# Antibody mutations at the surface of TusB

The target is TusB, a tRNA 5-methylaminomethyl-2-thiouridine synthase protein from Nitrincola.

Target sequence: MSRSLHTLNTPPSDTDTLSHCLMALSEGDELLLIEDAVYFTLPAHRHKLPSGVPIHALAVDLQARGLTNATDISIISDPEFVNLTLHCNRVVSWF

Starting antibody Fv, with each chain numbered sequentially: VH: EVKLVESGGDLVKPGGSLKLSCAASGFTFSRYDMSWVRQTPDKRLEWVATINNDGSEKYYPDSVKGRFTISRDNAKNTLYLQIDSLKSEDTAIYFCARLGVAGSLAYWGQGTSVTVSS VL: DIVMTQSPATLSVTPGDRVSLSCRASQTVDGYLHWYQQKSHESPRLLIKFASILESGIPSRFSGSGSGSDFTLSINSVEPEDVGVYYCQNSDTYPFTFGGGTKLEIK

Co-folded model of the target and the binder:
């Protein structure tokens, strides 16, 4: 039950930020894509996300960028984001 | 312990078909994206298919697209590769692999051998 | 397709040597570059992920460096068990592609 929510807000081209996020991920953690990180949901970038980790993307950030075709990624609303943070022990932001 | 065991490799003639299987254990199979990678006799490695965790997305290189079909049965913890219209260049050891982070192939099975010869 | 070129093709060393293996991509792959070791009669094993992150259970004598299109796998003190073939792999763009390998052997 002890788990961290990692938020990532940088695009796939920012590999330094992604590297630090990937190094800190632990079993049971979850990943939330916000802002430019929602570009990871594109078919060309989906494989760059960690396998075996629950991955969410913020609906408003997808809509703002015209991204409507997220496949196996959970799309969440702002209220669902708040609920997710309540179920995690801490939130770690990467940008 | 993560374990991947491939089976179904055989000697077949050009134009034939095979279905490869990979039995997974030691992890929650339905949470992981999976790949097939082959090693040709010259020891070169070639990625041949990827399937996401729920099977809704499948990817192939042009060299096998239209002939190979990756699939999975999450209830049986099994990954499949259907190989049709076999060519001599498909001769290889076929490995099942579990994807990790950023497109890395974190765990590999022992492989199953496919030989295409007339 | 992104062509991955590894050099040298074969590297003969003495135990304790520090060695470096080169991998070059035909276009920028940033950090989407991974290293594998394949020992004789075994399947490949992931060593380094995302250019520089050491995979769990891999000895600390292994390290990865580089960015863009030029990458290096380093072994700071080669041990006899390190004999095998080392492959780099691109995951920046489909198709995923591998280098031709560097064979590491002991003199």
């Amino acid at each position: 039950m002890s788990r961290s929510l990692h938020t990532l807000n940088t695009p796939p081209s920012d590999t330094d930020t992604l590297s630090h996020c990937l190094m800190a991920l632990s079993e049971g953690d979850e990943l939330l894509l916000i802002e430019d990180a929602v570009y990871f949901t594109l078919p060309a970038h989906r494989h760059k996300l960690p396998s075996g980790v629950p991955i969410h993307a913020l609906a408003v950030d997808l809509q703002a960028r015209g991204l409507t075709n997220a496949t196996d990624i959970s799309i969440i609303s702002d209220p669902e984001f708040v609920n997710l943070t309540l179920h995690c022990n801490r939130v770690v932001s990467w940008f | 312990e993560v374990k991947l065991v491939e089976s179904g490799g055989d000697l077949v003639k050009p134009g034939g078909s095979l279905k490869l299987s990979c039995a997974a254990s030691g992890f929650t199979f339905s949470r992981y994206d999976m790949s097939w990678v082959r090693q040709t006799p010259d020891k070169r490695l070639e990625w041949v298919a990827t399937i996401n965790n729920d099977g809704s997305e499948k990817y192939y290189p042009d060299s096998v697209k239209g002939r190979f079909t990756i699939s999975r049965d999450n209830a049986k913890n099994t990954l499949y590769l259907q190989i049709d219209s076999l060519k001599s260049e498909d001769t290889a050891i076929y490995f099942c692999a579990r994807l990790g982070v950023a497109g890395s192939l974190a765990y590999w099975g022992q492989g199953t051998s496919v030989t295409v010869s007339s | 397709d992104i062509v991955m070129t590894q050099s040298p093709a074969t590297l003969s060393v003495t135990p304790g040597d520090r060695v470096s293996l080169s991998c070059r991509a035909s276009q920028t792959v940033d950090g989407y570059l991974h290293w594998y070791q394949q020992k004789s009669h075994e399947s490949p094993r992931l060593l380094i992920k995302f250019a520089s992150i050491l995979e769990s259970g891999i000895p600390s004598r292994f390290s990865g460096s580089g960015s863009g299109s030029d990458f290096t796998l380093s072994i700071n003190s080669v041990e006899p068990e390190d004999v095998g073939v080392y492959y780099c792999q691109n995951s920046d763009t489909y198709p995923f592609t591998f280098g031709g390998g560097t064979k590491l052997e002991i003199k």

All structures here are models, and the effects on binding are computed estimates that no experiment has tested.

## CDR-L2 and the heavy-chain loops

Is the starting design, our first parent, improved by heavy Y59I/light F50W? Heavy Tyr59 grazes target Pro43, while light Phe50 lies against target Thr15, Leu18, Ser19 and Leu22, along a helix.

Result: It appears not; predicted binding worsens. Ile59 has no steady contact, and Trp50 keeps only Ser19 and Leu22. Nearby packing and the salt bridge from light Asp92 to target Lys48 also disappear. The larger ring may unsettle its neighbors, though either mutation could be responsible.

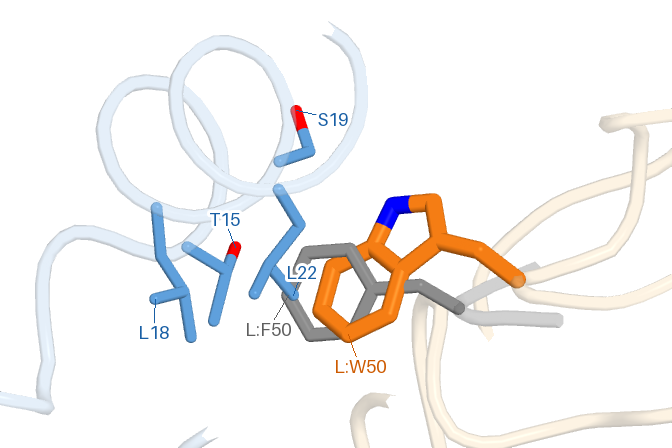
Light F50W beside target Thr15, Leu18, Ser19 and Leu22, with the old side chain gray, the new one orange and target residues blue. Dashes in these pictures mark polar contacts in a single prediction; the discussion ignores those that don't recur across predictions.

Relative to the parent, would heavy V101I be expected to raise or lower binding? Heavy Val101, in CDR-H3, packs against target Leu22 and Pro50.

Result: Neither; it would likely leave binding about the same. Isoleucine touches the same two residues, so its extra carbon seems tolerated but unrewarded. The parent stays.

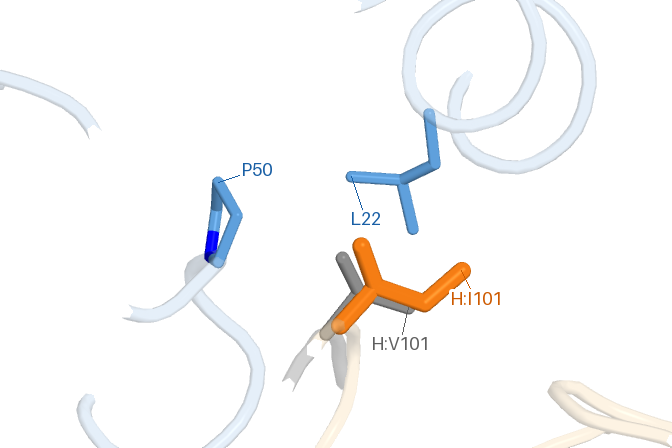
Heavy V101I with target Leu22 and Pro50.

Does heavy R31D/light F50S improve binding, or is it a liability? Heavy Arg31 shares a backbone hydrogen bond with target Gly52, and light Phe50 covers the helix from target Thr15 to Leu22.

Result: It is a predicted liability. Asp31 keeps the backbone bond, but Ser50 only brushes Ser19, and heavy Leu99 and Gly100 lose their bonds to target Ser51. Serine is probably too small to replace the ring, although the charge reversal may also contribute.

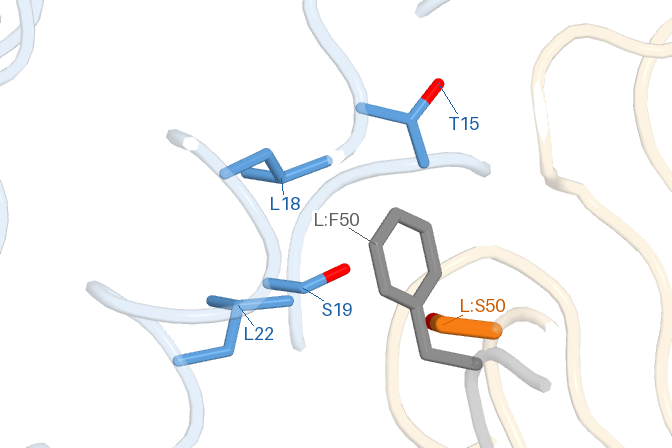
Light F50S with target Thr15, Leu18, Ser19 and Leu22.

How would binding shift if the binder took on heavy G103S? Heavy Gly103, in CDR-H3, makes a backbone-to-backbone hydrogen bond with target His47.

Result: It would probably strengthen. The serine side chain now bonds to the His47 backbone, and heavy Asp33 gains packing on target Ser51. A small hydroxyl seems to suit this backbone partner, and replacing glycine may also steady the loop. This candidate becomes the parent.

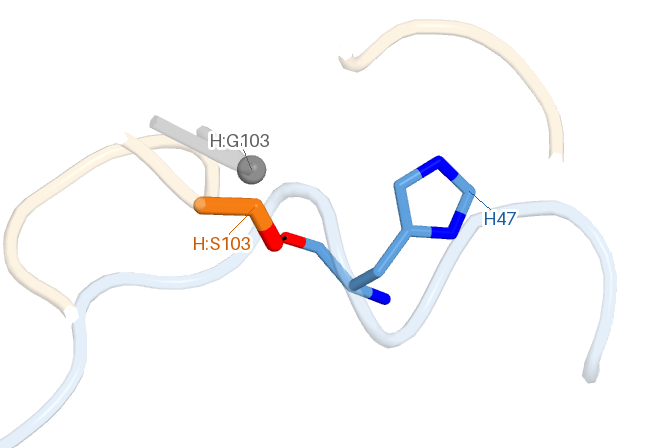
Heavy G103S with target His47.

With Ser103 in place, would the heavy V101I candidate bind less or more avidly than the parent? Heavy Val101 still rests on target Leu22 and Pro50.

Result: About equally avidly, by prediction. Ile101 holds Leu22 but no longer packs on Pro50. Either branched hydrophobic residue appears adequate, and the parent keeps valine.

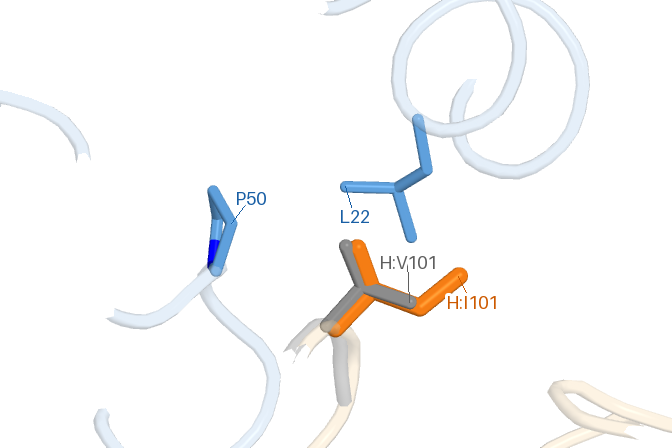
Heavy V101I beside target Leu22 and Pro50.

## The light-chain aromatics and their neighbors

Is the binder improved by light Y32W/F50Q? Light Tyr32, in CDR-L1, packs against target Leu18 and Lys48, and light Phe50 against target Thr15, Leu18, Ser19 and Leu22.

Result: It appears not; modeled binding worsens. Trp32 adds target Thr15 to its contacts, while light Asp30 loses it. Gln50 bonds to Ser19 but packs only on Leu22, and heavy Asp54 gains a bond to target Thr71. The new polar contacts may not repay the lost aromatic cover on the helix.

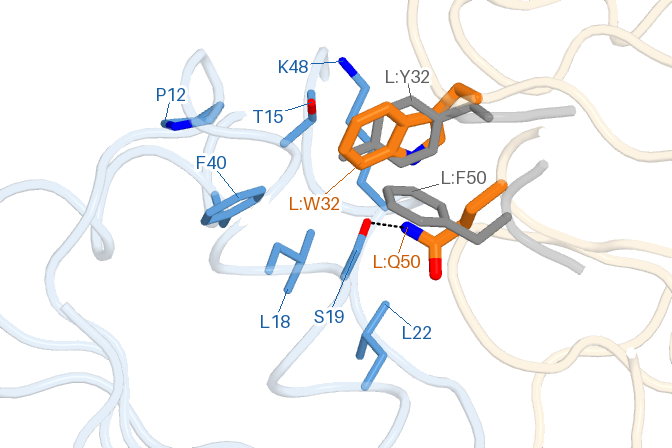
Light Y32W/F50Q among target Pro12, Thr15, Leu18, Ser19, Leu22, Phe40 and Lys48.

Would light Y32M/F50W be expected to raise or lower binding? The same two rings are replaced: light Tyr32, spanning target Leu18 and Lys48, and light Phe50, on the helix.

Result: Lower it, most likely, and by a lot. Trp50 keeps all of phenylalanine's partners and adds a bond to target Ser19. Met32, however, holds only Lys48, and heavy Gly100 loses its bond to target Ser51. Flexible methionine may be a poor substitute for the flat tyrosine, but the two mutations cannot be separated.

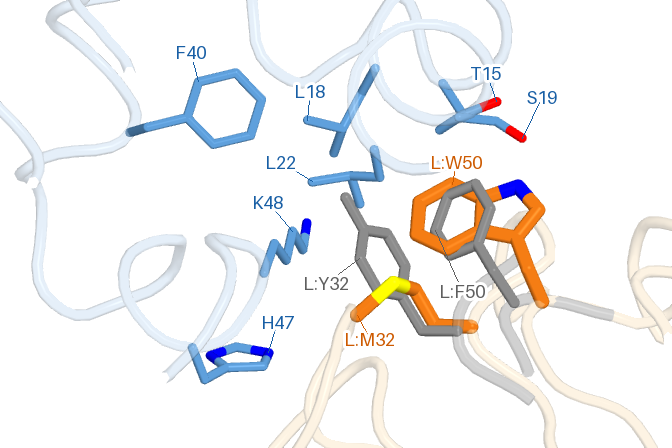
Light Y32M/F50W among target Thr15, Leu18, Ser19, Leu22, Phe40, His47 and Lys48.

Does heavy A102I/light Y32R/T93I improve binding, or is it a liability? Heavy Ala102 lightly touches target His47, Lys48 and Leu49. Light Tyr32 packs on target Leu18 and Lys48, and light Thr93 skims His47.

Result: It is predicted to be a severe liability. The model finds no reliable placement for this candidate, so its contacts are unknown. Arginine near target Lys48 could be repelled, and isoleucine could crowd the space alanine occupies, but both ideas are conjecture.

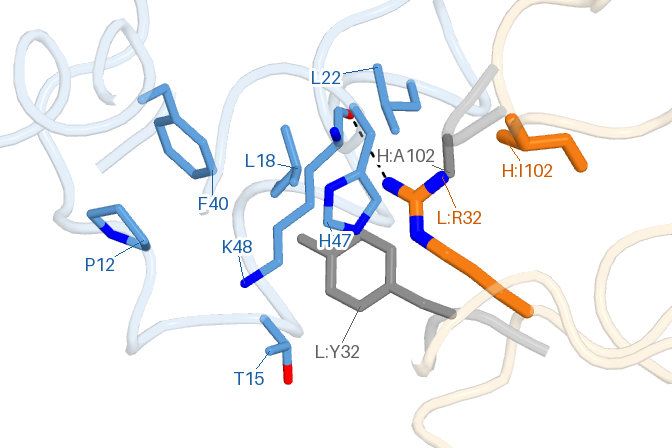
Light Y32R and heavy A102I with target Pro12, Thr15, Leu18, Leu22, Phe40, His47 and Lys48.

How would binding shift with heavy L99S/light F50L/D92W? Heavy Leu99 bonds through its backbone to target Ser51, and light Phe50 covers the helix. Light Asp92 has a backbone bond to target His47 and a salt bridge to target Lys48.

Result: It would likely weaken sharply. Ser99 keeps its bond, but heavy Asp33 and Gly100 lose theirs to Ser51, and Leu50 packs only on target Ser19. Trp92 packs on target His45 and Lys48 and makes backbone bonds to His47 and Lys48, but cannot form the salt bridge. These losses together probably outweigh the added packing.

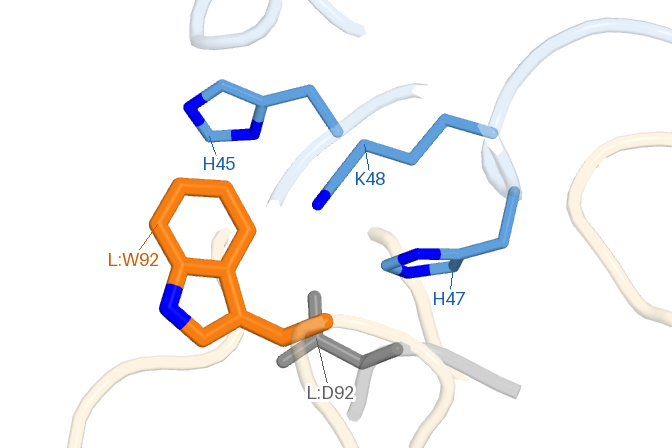
Light D92W with target His45, His47 and Lys48.

Would the light F96Y candidate bind less or more avidly than the parent? Light Phe96, in CDR-L3, packs against target His47.

Result: Far less avidly, the model predicts. Tyr96 still packs on His47, so the contacts do not explain the drop. The added hydroxyl may lack room or a bonding partner.

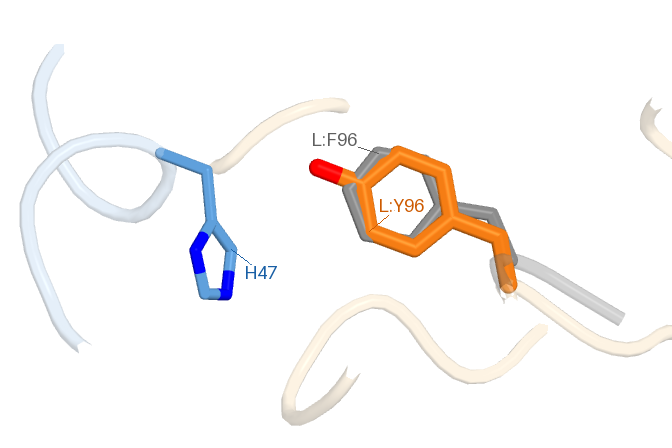
Light F96Y with target His47.

## CDR-H2 and the loops around the helix and His47

Is the binder improved by heavy D54N/light G31L/I53M? Heavy Asp54 just reaches target Asp72, light Gly31 has no steady contact, and light Ile53 packs on target Met23.

Result: It appears so; predicted binding strengthens. Asn54 bonds to the backbone of target Thr71, Leu31 packs on target Thr15, and Met53 spans target Leu22 and Met23. Removing a negative charge near Asp72 and covering more of the helix are both plausible benefits, though no single mutation can be credited. All three pass into the new parent.

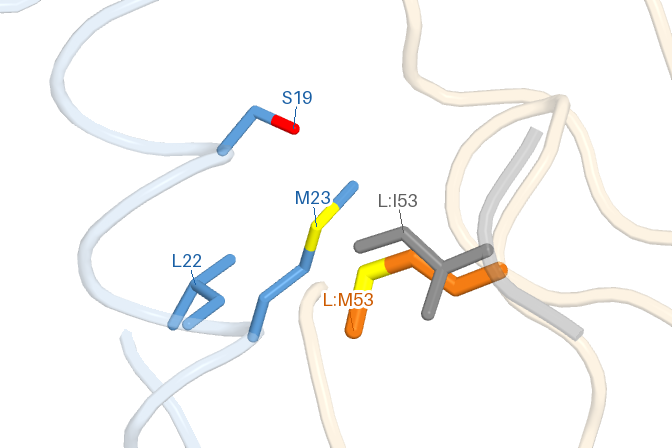
Light I53M with target Ser19, Leu22 and Met23.

Relative to this parent, would heavy L99F/light Y32V be expected to raise or lower binding? Heavy Leu99 makes its backbone bond to target Ser51, and light Tyr32 now packs on target Lys48 alone.

Result: Lower it substantially, most likely. Phe99 keeps the bond and heavy Ser103 gains a backbone bond to target His47, but Val32 hardly reaches Lys48. Valine may be too short to support the lysine's long side chain, and the bulkier Phe99 could carry its own cost.

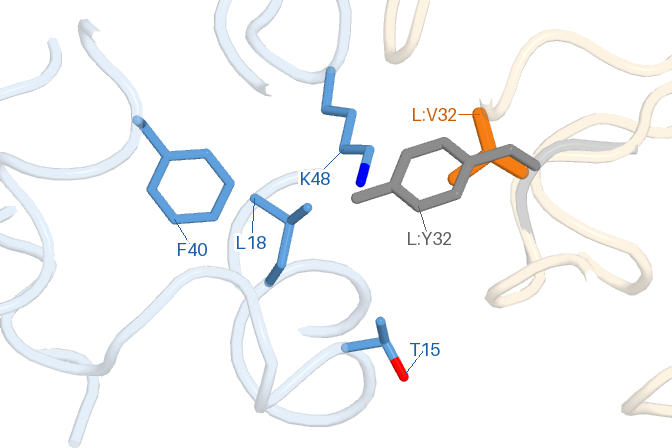
Light Y32V with target Thr15, Leu18, Phe40 and Lys48.

Does heavy S103R/light F50G/F96L improve binding, or is it a liability? Heavy Ser103 bonds to the backbone of target His47, light Phe96 packs on that histidine, and light Phe50 lies on target Leu18, Ser19 and Leu22.

Result: It is a major liability in the predictions, and no trustworthy bound arrangement emerges. Removing two rings while putting a long, charged residue in place of serine plausibly disrupts both the helix and His47 contacts.

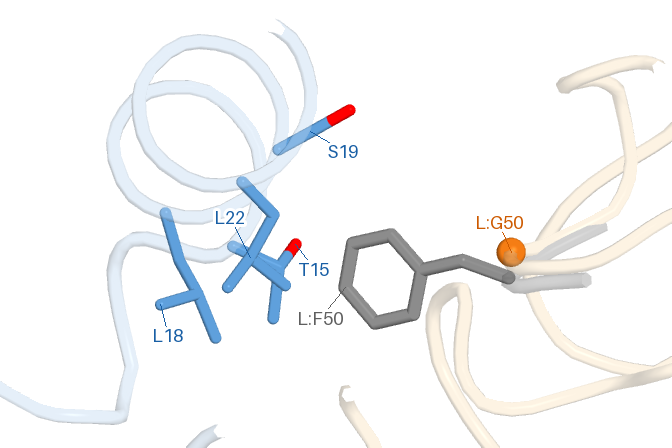
Light F50G, laid onto the parent's pose, with target Thr15, Leu18, Ser19 and Leu22.

How would binding shift if the binder took on heavy N54F/L99N/light Y32T? Heavy Asn54 bonds to the backbone of target Thr71, heavy Leu99 bonds to target Ser51, and light Tyr32 packs on target Lys48.

Result: It would likely weaken greatly. Phe54 packs on target Asp72 in place of the Thr71 bond, and heavy Ser56 loses its own bond to Thr71. Asn99 keeps the backbone bond, while Thr32 has no lasting contact. Lost hydrogen bonds and an unsupported Lys48 may both matter.

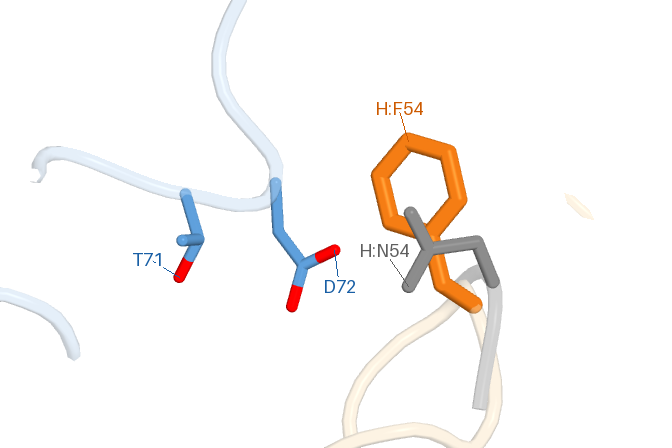
Heavy N54F with target Thr71 and Asp72.

On the present parent, would the light F96Y candidate bind less or more avidly? Light Phe96 still packs against target His47.

Result: Less avidly, according to the model. This time Tyr96 only grazes His47. Since the mutation is unfavorable alone in two parents, the position seems to prefer a ring without the hydroxyl.

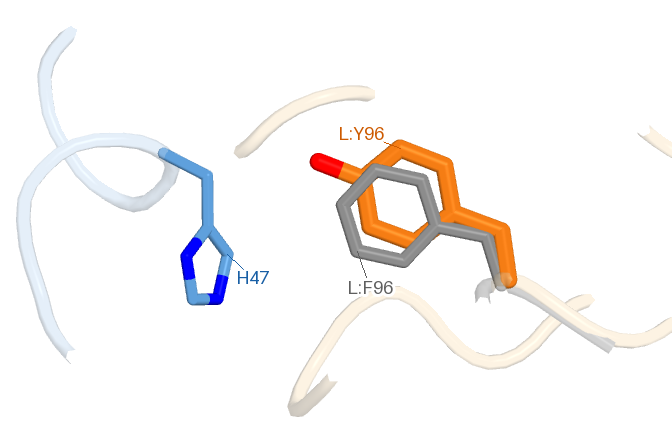
Light F96Y beside target His47.

Is the binder improved by heavy N53R/V101I? Heavy Asn53, in CDR-H2, makes only slight contact with target Asp72, and heavy Val101 packs on target Leu22.

Result: It appears so; computed binding strengthens. Arg53 bonds to the backbones of target Pro50 and Val53, despite lying near the like-charged target Arg46. Ile101 keeps Leu22, heavy Asn54 gains packing on Asp72, and light Met53 gains target Ser19. The earlier neutrality of V101I hints that arginine's long reach matters, but N53R is never tried alone. Both mutations are carried forward.

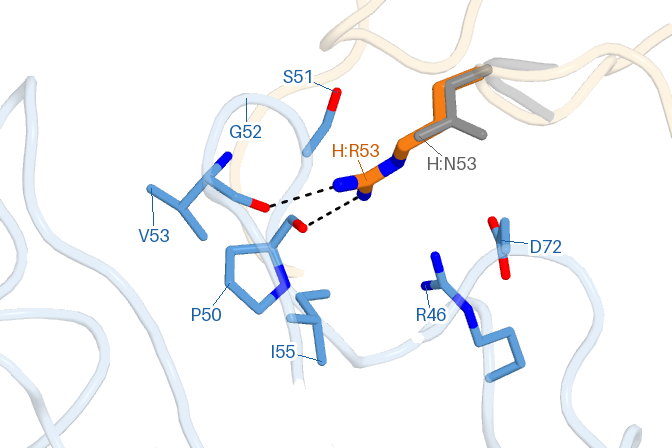
Heavy N53R with target Arg46, Pro50, Ser51, Gly52, Val53, Ile55 and Asp72.

Would light L31Y/S91L/T93L be expected to raise or lower binding? Light Leu31 packs on target Thr15, light Ser91 bonds through its backbone to target His47, and light Thr93 brushes that histidine.

Result: Lower it markedly, most likely. Tyr31 only skims target Thr15 and Asp16, Leu91 keeps the backbone bond, and Leu93 has no steady contact. Light Met53 loses target Ser19, although light Tyr32 gains Thr15 and heavy Asp33 forms a salt bridge with target Arg46. These mixed changes do not fully explain the drop; the larger side chains may crowd the light-chain loops.

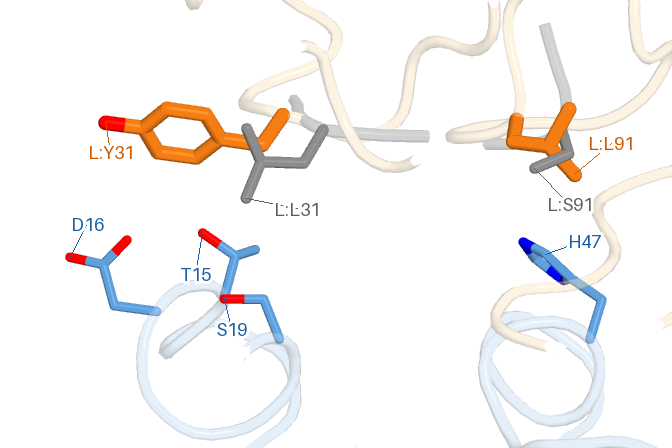
Light L31Y/S91L with target Thr15, Asp16, Ser19 and His47.

## The whole interface

The best design carries heavy N53R/D54N/V101I/G103S and light G31L/I53M. It is predicted to bind far better than the starting design, with a confidently modeled interface.

Its sequence: VH: EVKLVESGGDLVKPGGSLKLSCAASGFTFSRYDMSWVRQTPDKRLEWVATINRNGSEKYYPDSVKGRFTISRDNAKNTLYLQIDSLKSEDTAIYFCARLGIASSLAYWGQGTSVTVSS VL: DIVMTQSPATLSVTPGDRVSLSCRASQTVDLYLHWYQQKSHESPRLLIKFASMLESGIPSRFSGSGSGSDFTLSINSVEPEDVGVYYCQNSDTYPFTFGGGTKLEIK

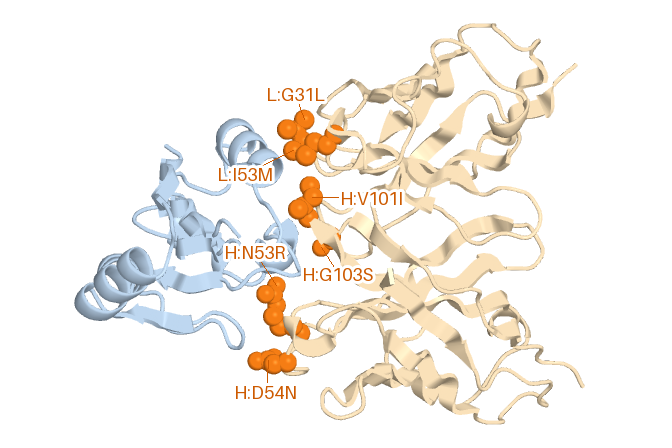
The final complex, with the target pale blue, the binder pale orange and side chains that differ from the start as orange spheres.

On the target helix from Thr15 to Met23, the predictions favor broad nonpolar cover from light Leu31, Phe50 and Met53, with valine or isoleucine at heavy 101. Around target His47 and Lys48, they favor rings at light Tyr32, Tyr94 and Phe96, a salt bridge from light Asp92, a backbone bond from light Ser91, and a small hydroxyl at heavy 103.

The target loop from Pro50 to Val53 is held largely by hydrogen bonds, from the backbones of heavy Arg31, Asp33, Leu99 and Gly100 and the long side chain of heavy Arg53. Beside target Asp72, the favored design places neutral amides at heavy 52 and 54.

The clearest thing to avoid is tyrosine at light 96. Every candidate replacing light Tyr32, light Phe50 or heavy Leu99 also has weaker predicted binding, though always alongside other mutations. Overall, the predictions favor keeping those residues and the backbone bonds intact while adding contacts around them.